Scientist: What surface of the target does this binder cover?

Colleague: An acidic helix and the neighbouring strand and loops of a response regulator from Actinomycetes, possibly just one domain of the protein. The structures and binding changes here are all computed, with none measured in a lab.

Scientist: The target sequence is MSLRIVVAEDSVLMRNGIVSLLTRFEHEVIAEVSTAEGLIEAVEADAPDLVITDVRMPPAHSDDGLRAAVKLRARHRQLPVLVLSQYVEQS

The binder is a nanobody, numbered sequentially along its chain, and starts as QVQLVESGGGLVQAGDSLRLSCAASGRTFSRYAMGWFRQALGKEREFVAVIYSGGRTTYYTDSVKGRFTISRDNAKNTVYLQMNSLKPEDTAVYYCARLERIYDNDDDPDFDFKYWGQGTQVTVSS

Co-folded model of the target and the binder:
Amino acid sequence: MSLRIVVAEDSVLMRNGIVSLLTRFEHEVIAEVSTAEGLIEAVEADAPDLVITDVRMPPAHSDDGLRAAVKLRARHRQLPVLVLSQYVEQS
Amino acid sequence: QVQLVESGGGLVQAGDSLRLSCAASGRTFSRYAMGWFRQALGKEREFVAVIYSGGRTTYYTDSVKGRFTISRDNAKNTVYLQMNSLKPEDTAVYYCARLERIYDNDDDPDFDFKYWGQGTQVTVSS
Repeated sequence: MSLRIVVAEDSVLMRNGIVSLLTRFEHEVIAEVSTAEGLIEAVEADAPDLVITDVRMPPAHSDDGLRAAVKLRARHRQLPVLVLSQYVEQS
Repeated sequence: QVQLVESGGGLVQAGDSLRLSCAASGRTFSRYAMGWFRQALGKEREFVAVIYSGGRTTYYTDSVKGRFTISRDNAKNTVYLQMNSLKPEDTAVYYCARLERIYDNDDDPDFDFKYWGQGTQVTVSS
């Protein structure tokens, strides 16, 4: 069964890797976005089955991805959101 | 595969109203944003309106704001364009389209509409 997936990740290399993996498992990536605002807009435009988002994305590179995930879950209660943290970072 | 069929066009007078319909095939209609575009003779196709999958968010080109209303009925797999206060400048072939993908290159999202109908002619005489 093919899932319709939104991928939110600002690193081009990481995003391409995620998309390549999902496509190999015959899933459909319906949006590739690099910002929290883009993520929310994509979900509202074309309703997905799954969201994969990084914790940190522009504009602040803090926890904007996580905050977007929380907002999406509040509004789309049945939508699974997978949050990636690479994280050890820096902030 | 999706098919889109527009209907409801015709010849009307300036000031009249007209309602276009677009019937979509497929069981995933409710999951996609839908749009209306138009192409006047000798001009490039232009965006008119879009409605998001949930039906709550809409956008319009400036020249039709306040006169045109896009809506959708997900139970019937249909998107509508209600056109009020029509002007001769609205004369065009109107196309229904389905949003396929969104790519975000920094601050400019790119909306890729892949599937299109055959169009319906709207002619507004003065």

What happens with aspartate in place of Tyr52 and glutamate in place of Arg56, both in the binder's CDR2?

Colleague: Tyr52 hydrogen-bonds to the target's Glu41 and lies against Glu41, Glu44 and Ala45 on the helix, while Arg56 forms a salt bridge with Glu44. Computed binding goes down sharply, and no reliable pose emerges. Two new negative charges probably repel those glutamates, though the mutations' effects can't be separated.

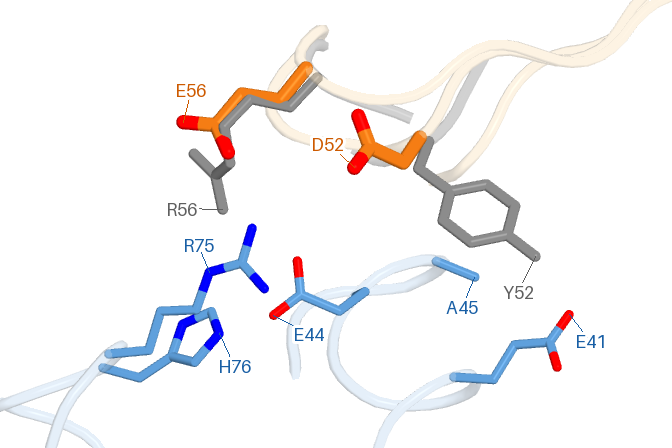
Aspartate 52 and glutamate 56 overlaid on the earlier pose near Glu41, Glu44 and Ala45, with old side chains gray, new ones orange and target residues blue. Throughout, dashed lines are the polar contacts of just the one model drawn; the description keeps to bonds found in a majority of the models.

Scientist: And histidine in place of Tyr52, alone?

Colleague: That swaps the ring covering the helix for a smaller one. The design scores far below the start, with its placement uncertain. Histidine may be too short to both cover Ala45 and bond to Glu41.

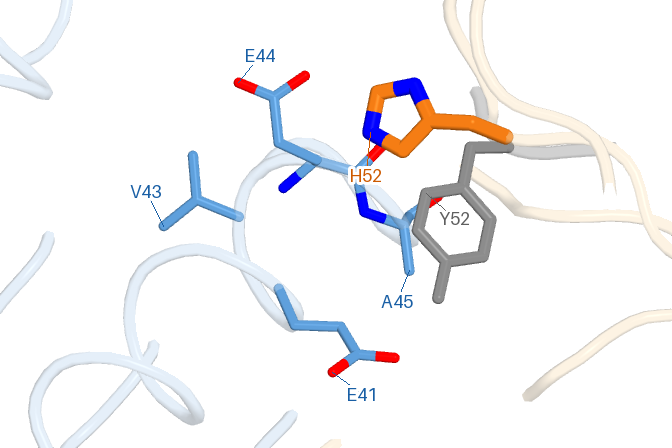
Histidine 52 overlaid on the earlier pose, by Glu41, Glu44 and Ala45.

Scientist: How about arginine in place of Tyr59 in CDR2, with glutamate in place of Asp104 in CDR3?

Colleague: Tyr59 has no consistent contact, while Asp104 bonds to the target's Glu32 and Ser34 and touches Val33. The pair is predicted to strengthen binding, and this becomes the working design. Arg59 makes a salt bridge with Glu41, and the longer Glu104 reaches Thr35 with hydrogen bonds. Either could account for the gain.

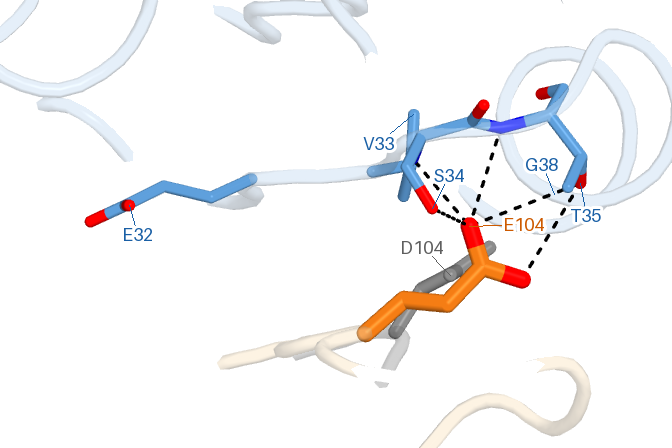
Glutamate 104 beside the target's Glu32, Val33, Ser34 and Thr35.

Scientist: What does lysine in place of Thr57 do?

Colleague: This CDR2 threonine has no lasting hold on the target. The mutation is predicted to be very harmful, leaving no dependable pose. A positive charge would seem to suit the nearby target glutamates, so the contacts don't explain it.

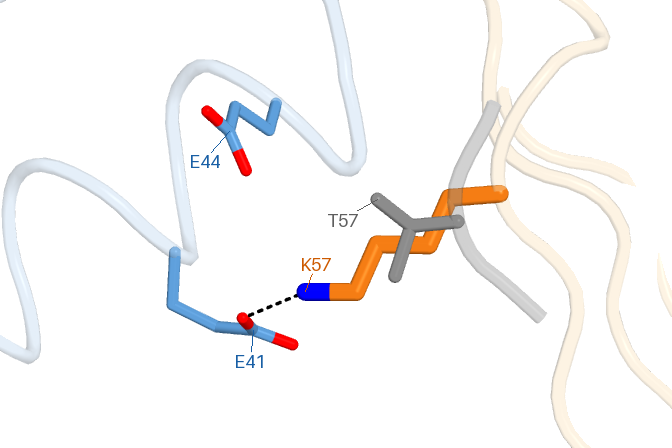
Lysine 57 with the target's Glu41 and Glu44.

Scientist: In CDR1, what about tyrosine in place of Arg31 and asparagine in place of Tyr32?

Colleague: Arg31 pairs with the target's Asp49 and bonds to Ala47's backbone, despite lying near the like-charged Arg4. Tyr32 rests against Arg4 and hydrogen-bonds to it. Computed binding falls steeply, and the binder's position becomes unclear. Losing the salt bridge, the ring against Arg4, or both may be responsible.

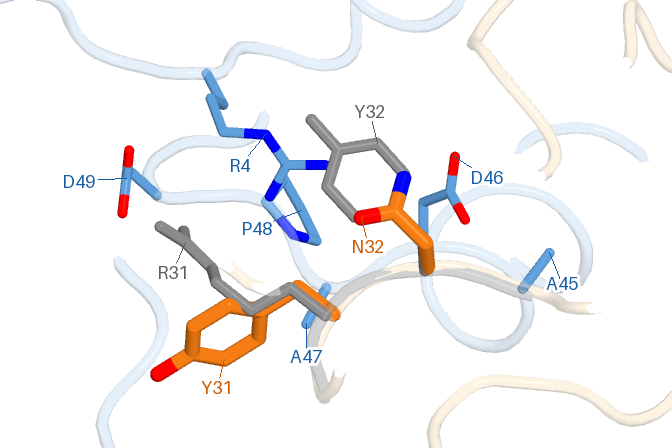
Tyrosine 31 and asparagine 32 overlaid on the earlier pose, near Arg4, Ala47 and Asp49.

Scientist: Suppose we put asparagine in place of Tyr52?

Colleague: Tyr52 still bonds to Glu41 and covers the helix. This scores far below the working design, without a trustworthy pose. Asparagine can hydrogen-bond, but presumably lacks the ring's reach and breadth.

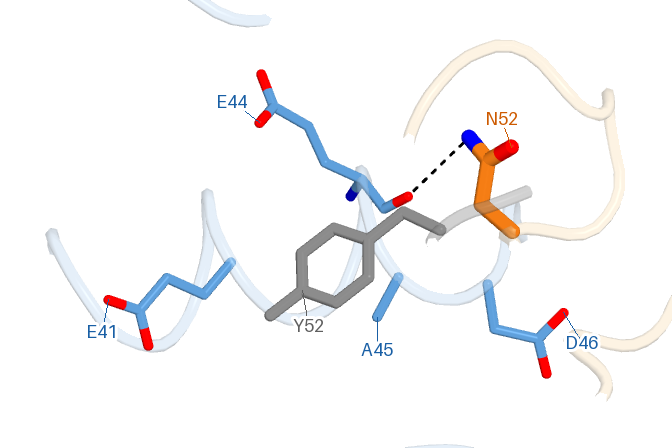
Asparagine 52 with the target's Glu41, Glu44 and Ala45.

Scientist: And valine in place of Ile102 with arginine in place of Asn105, in CDR3?

Colleague: Ile102 pairs its backbone with the target's Ile30 and Glu32, and its side chain meets Ala31 and Ala42. Asn105 only grazes the target's Arg15. Together the mutations are predicted to weaken binding. Valine keeps the backbone bonds but loses Ala42, and Arg105 brings positive charge near Arg15. Poorer filling and repulsion are both plausible causes.

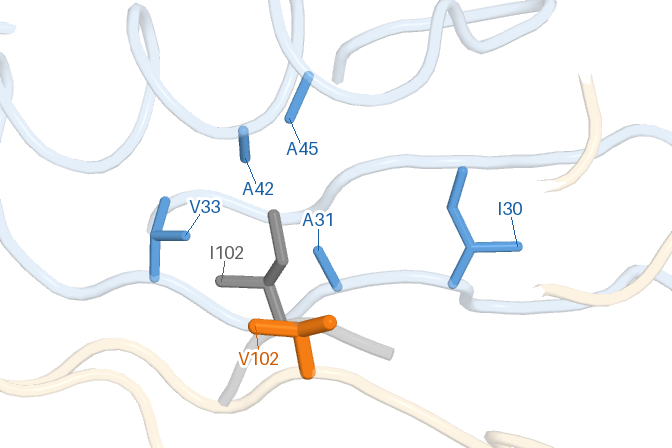
Valine 102 among the target's Ile30, Ala31, Val33 and Ala42.

Scientist: What comes of isoleucine in place of Pro109?

Colleague: That CDR3 proline makes no regular contact. Computed binding goes up, so the mutation joins the working design. Ile109 leans against the target's Glu41, and the binder's Arg31 gains a bond to Pro48's backbone. The added packing may help, as might freeing the loop from proline's constraint.

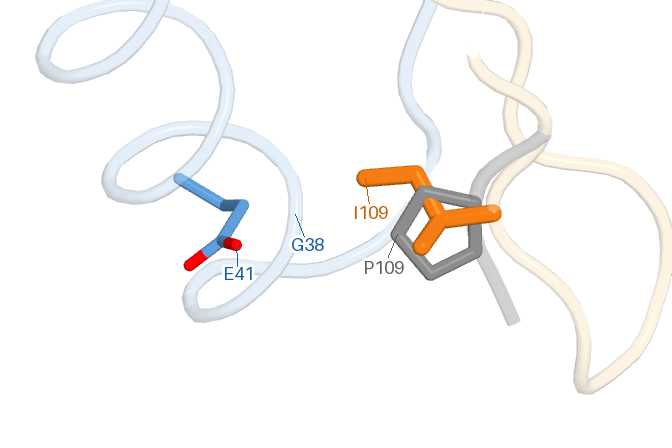
Isoleucine 109 near the target's Gly38 and Glu41.

Scientist: What about phenylalanine in place of Leu99?

Colleague: Leu99, in CDR3, sits against the target's Asp46. The design scores far below the working design and has no convincing pose. The space may fit leucine too closely to accept a rigid ring.

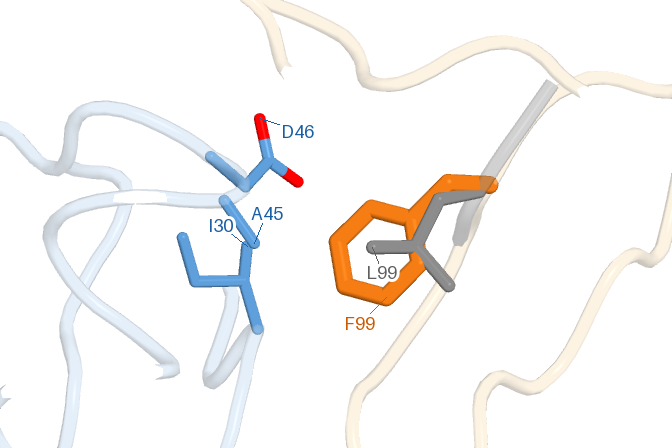
Phenylalanine 99 with the target's Ile30, Ala45 and Asp46.

Scientist: And phenylalanine in place of Ile102, plus glycine in place of Asp107?

Colleague: Ile102 touches Ala31 and Ala42, whereas Asp107, also in CDR3, holds nothing steadily. The combination is predicted to be helpful, and both are carried forward. Phe102 keeps the backbone pairing and also reaches the target's Val33, Glu41 and Ala45, apparently filling a largely nonpolar pocket between strand and helix. Gly107 just brushes Thr35, but removing a charge or loosening the loop could contribute. Elsewhere, the binder's Thr57 gains a hydrogen bond to Glu44, and Ile109 loses its contact with Glu41.

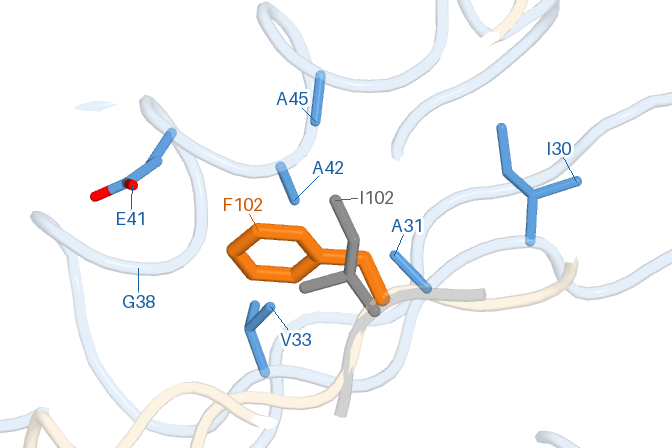
Phenylalanine 102 among the target's Ala31, Val33, Glu41, Ala42 and Ala45.

Scientist: What if we have aspartate in place of Glu104 and tyrosine in place of Asp106?

Colleague: Glu104 runs along the target from Glu32 to Thr35 and touches Gly38, and Asp106 bonds to Ser34 through its backbone. Computed binding stays about level, so the working design stands. Asp104 keeps essentially the same contacts, and Tyr106 adds some with the target's Asp10. Either acid seems to serve at 104, although opposing effects could be cancelling.

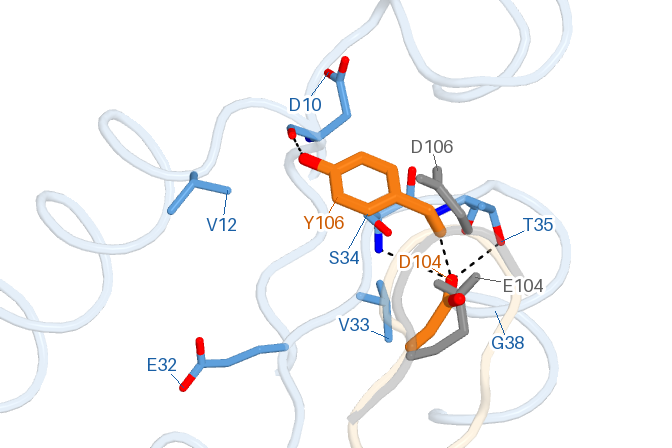
Aspartate 104 and tyrosine 106 near the target's Asp10, Glu32, Ser34 and Thr35.

Scientist: How does leucine in place of Tyr52 fare?

Colleague: It replaces the ring and hydroxyl facing Glu41 with a branched hydrocarbon. Predicted binding weakens greatly, with no settled pose. Nonpolar bulk alone seems insufficient here.

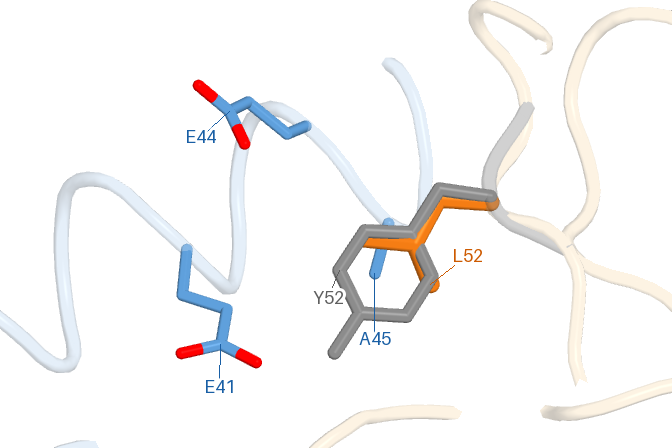
Leucine 52 overlaid on the earlier pose, by Glu41, Glu44 and Ala45.

Scientist: And aspartate in place of Ser53 with serine in place of Leu99?

Colleague: Ser53, in CDR2, bonds to the backbone of the target's Glu44 and Ala45 at the helix end, and Leu99 touches Asp46. The pair is predicted to be very harmful, and the pose is unresolved. Aspartate may be repelled by backbone oxygens and nearby acids, while serine may leave leucine's space unfilled.

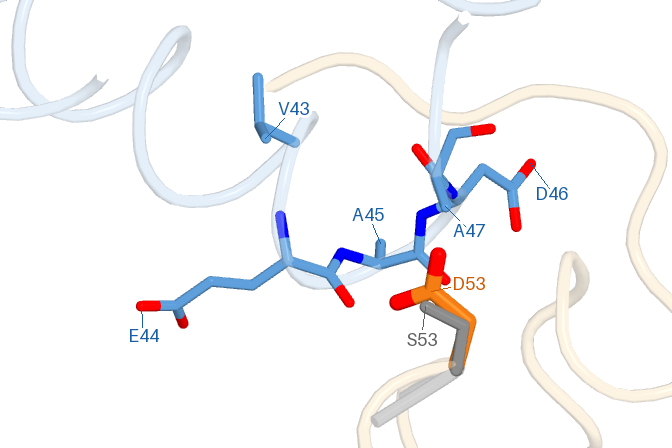
Aspartate 53 overlaid on the earlier pose, near Glu44, Ala45 and Asp46.

Scientist: What about tyrosine in place of Phe102?

Colleague: That adds a hydroxyl to the ring lying between strand and helix. Computed binding drops a long way. Tyr102 retains most contacts but loses the target's Ala45, and the binder's Thr57 lets go of Glu44. The pocket probably accommodates a polar tip poorly.

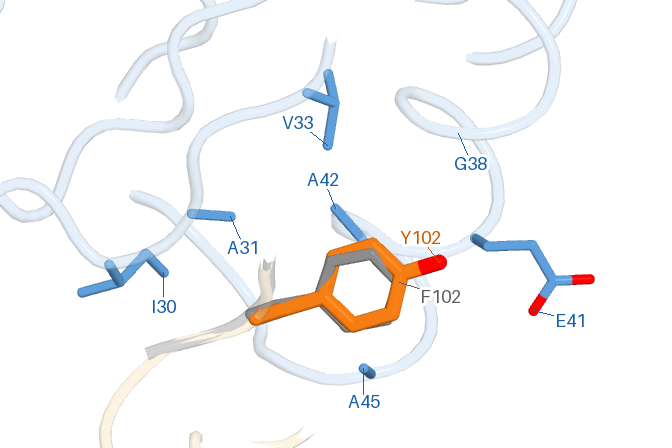
Tyrosine 102 among the target's Ala31, Val33, Ala42 and Ala45.

Scientist: And tyrosine in place of Asn105?

Colleague: Asn105 now only skims the target's Ser34. The mutation is predicted to be harmless but no real help, and isn't kept. Tyr105 settles against Ser34, a contact that seems to add little.

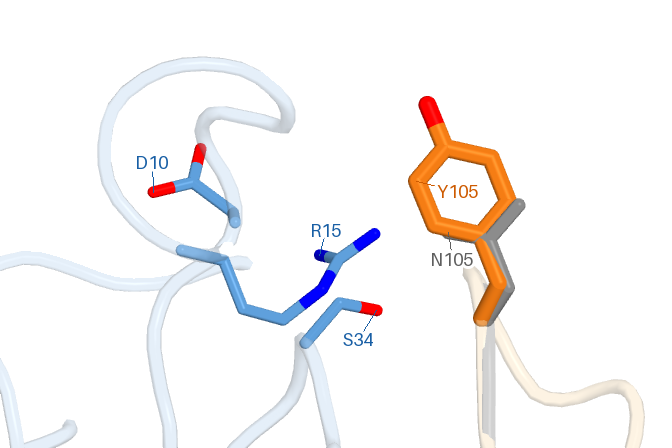
Tyrosine 105 with the target's Asp10, Arg15 and Ser34.

Scientist: What does tryptophan in place of Tyr52 give?

Colleague: It puts a larger ring system where tyrosine meets Glu41, Glu44 and Ala45. This scores far below the working design. Trp52 touches only Ala45, and the binder's Ser53 loses its bonds to Glu44. Tyrosine's particular shape and hydroxyl appear to matter more than aromatic character.

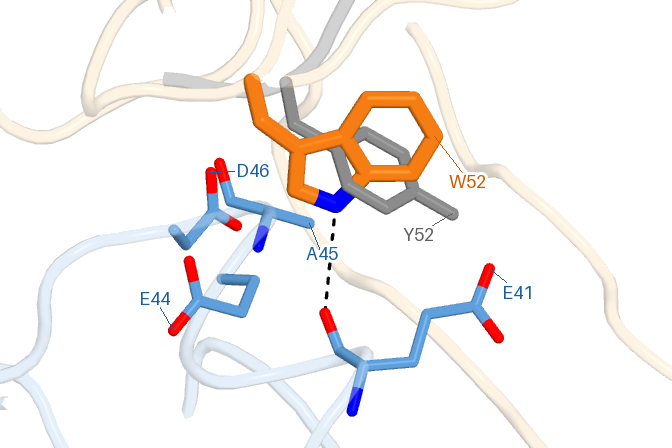
Tryptophan 52 with the target's Glu41, Glu44 and Ala45.

Scientist: And lysine in place of Tyr52 with leucine in place of Asn105?

Colleague: Tyr52 lies across the helix, while Asn105 scarcely meets Ser34. Computed binding goes down heavily, and no pose is credible. Given the other substitutions at 52, I suspect that lysine's charge can't make up for the lost tyrosine, though leucine's effect isn't isolated.

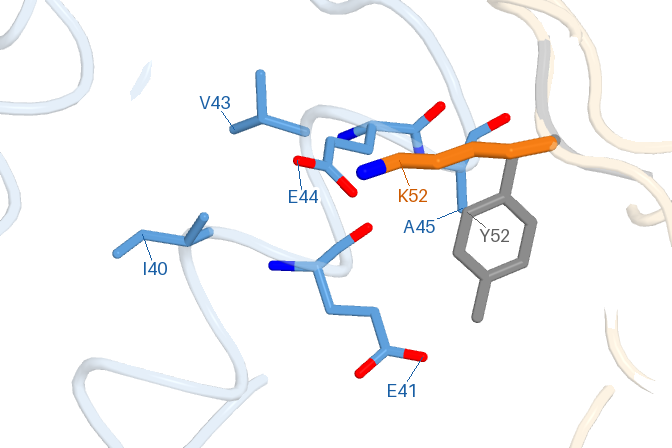
Lysine 52 overlaid on the earlier pose, by Glu41, Glu44 and Ala45.

Scientist: What about glycine in place of Ala33 in CDR1, with phenylalanine in place of Arg101 in CDR3?

Colleague: Ala33 touches the target's Ala45 and uses its backbone to bond with Ala45 and Asp46. Arg101 lies along Val29, Ile30 and Glu32, bonding to Val29's backbone and forming a salt bridge with Glu32. This design scores above the working design and replaces it. Gly33 keeps the backbone bonds, and the binder's Leu99 now reaches Ala45. Phe101 gives up arginine's polar bonds but covers Val29 through Glu32, including Ala31. Closer nonpolar packing may explain the gain, though neither mutation can take sole credit.

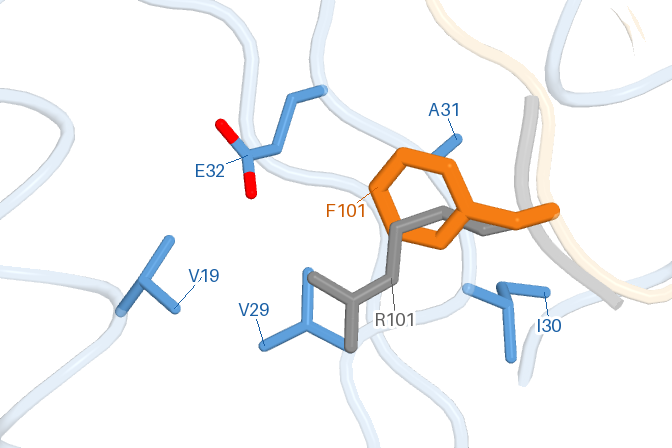
Phenylalanine 101 beside the target's Val29, Ile30, Ala31 and Glu32.

Scientist: Which design comes out best overall?

Colleague: That one, which scores far above the start and has a confidently predicted interface. It carries the mutations to Gly33, Arg59, Phe101, Phe102, Glu104, Gly107 and Ile109, and reads QVQLVESGGGLVQAGDSLRLSCAASGRTFSRYGMGWFRQALGKEREFVAVIYSGGRTTRYTDSVKGRFTISRDNAKNTVYLQMNSLKPEDTAVYYCARLEFFYENDGDIDFDFKYWGQGTQVTVSS

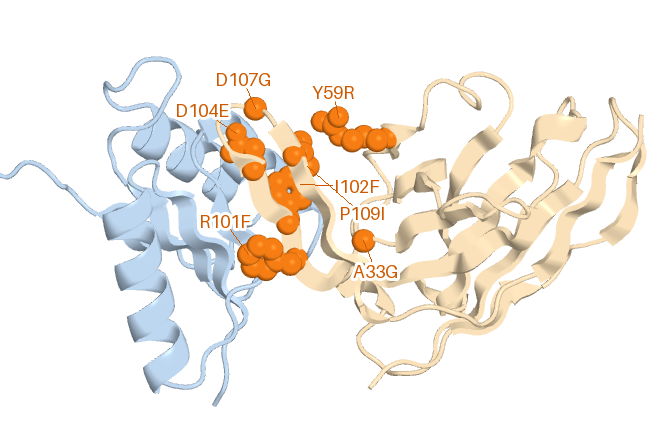
The whole final complex, with the target pale blue, the binder pale orange and side chains that differ from the start as orange spheres.

Scientist: So what does this target want from a binder?

Colleague: Along its helix, the predictions favor tyrosine at binder position 52, with arginines at 56 and 59 pairing with the target's Glu44 and Glu41. At the helix end and the following loop, they favor small residues at 33 and 53, leucine at 99, and Arg31 reaching Asp49, with Tyr32 against Arg4. Along the strand, they favor CDR3 backbone pairing, phenylalanines at 101 and 102, and either acid at 104. Several of these preferences rest on paired mutations, so they are less certain individually.

The predictions argue against replacing Tyr52, adding a hydroxyl to the ring at 102 or putting a ring at 99, and probably against placing acids opposite the acidic helix. Positive charge isn't automatically welcome either, as lysine at 57 suggests.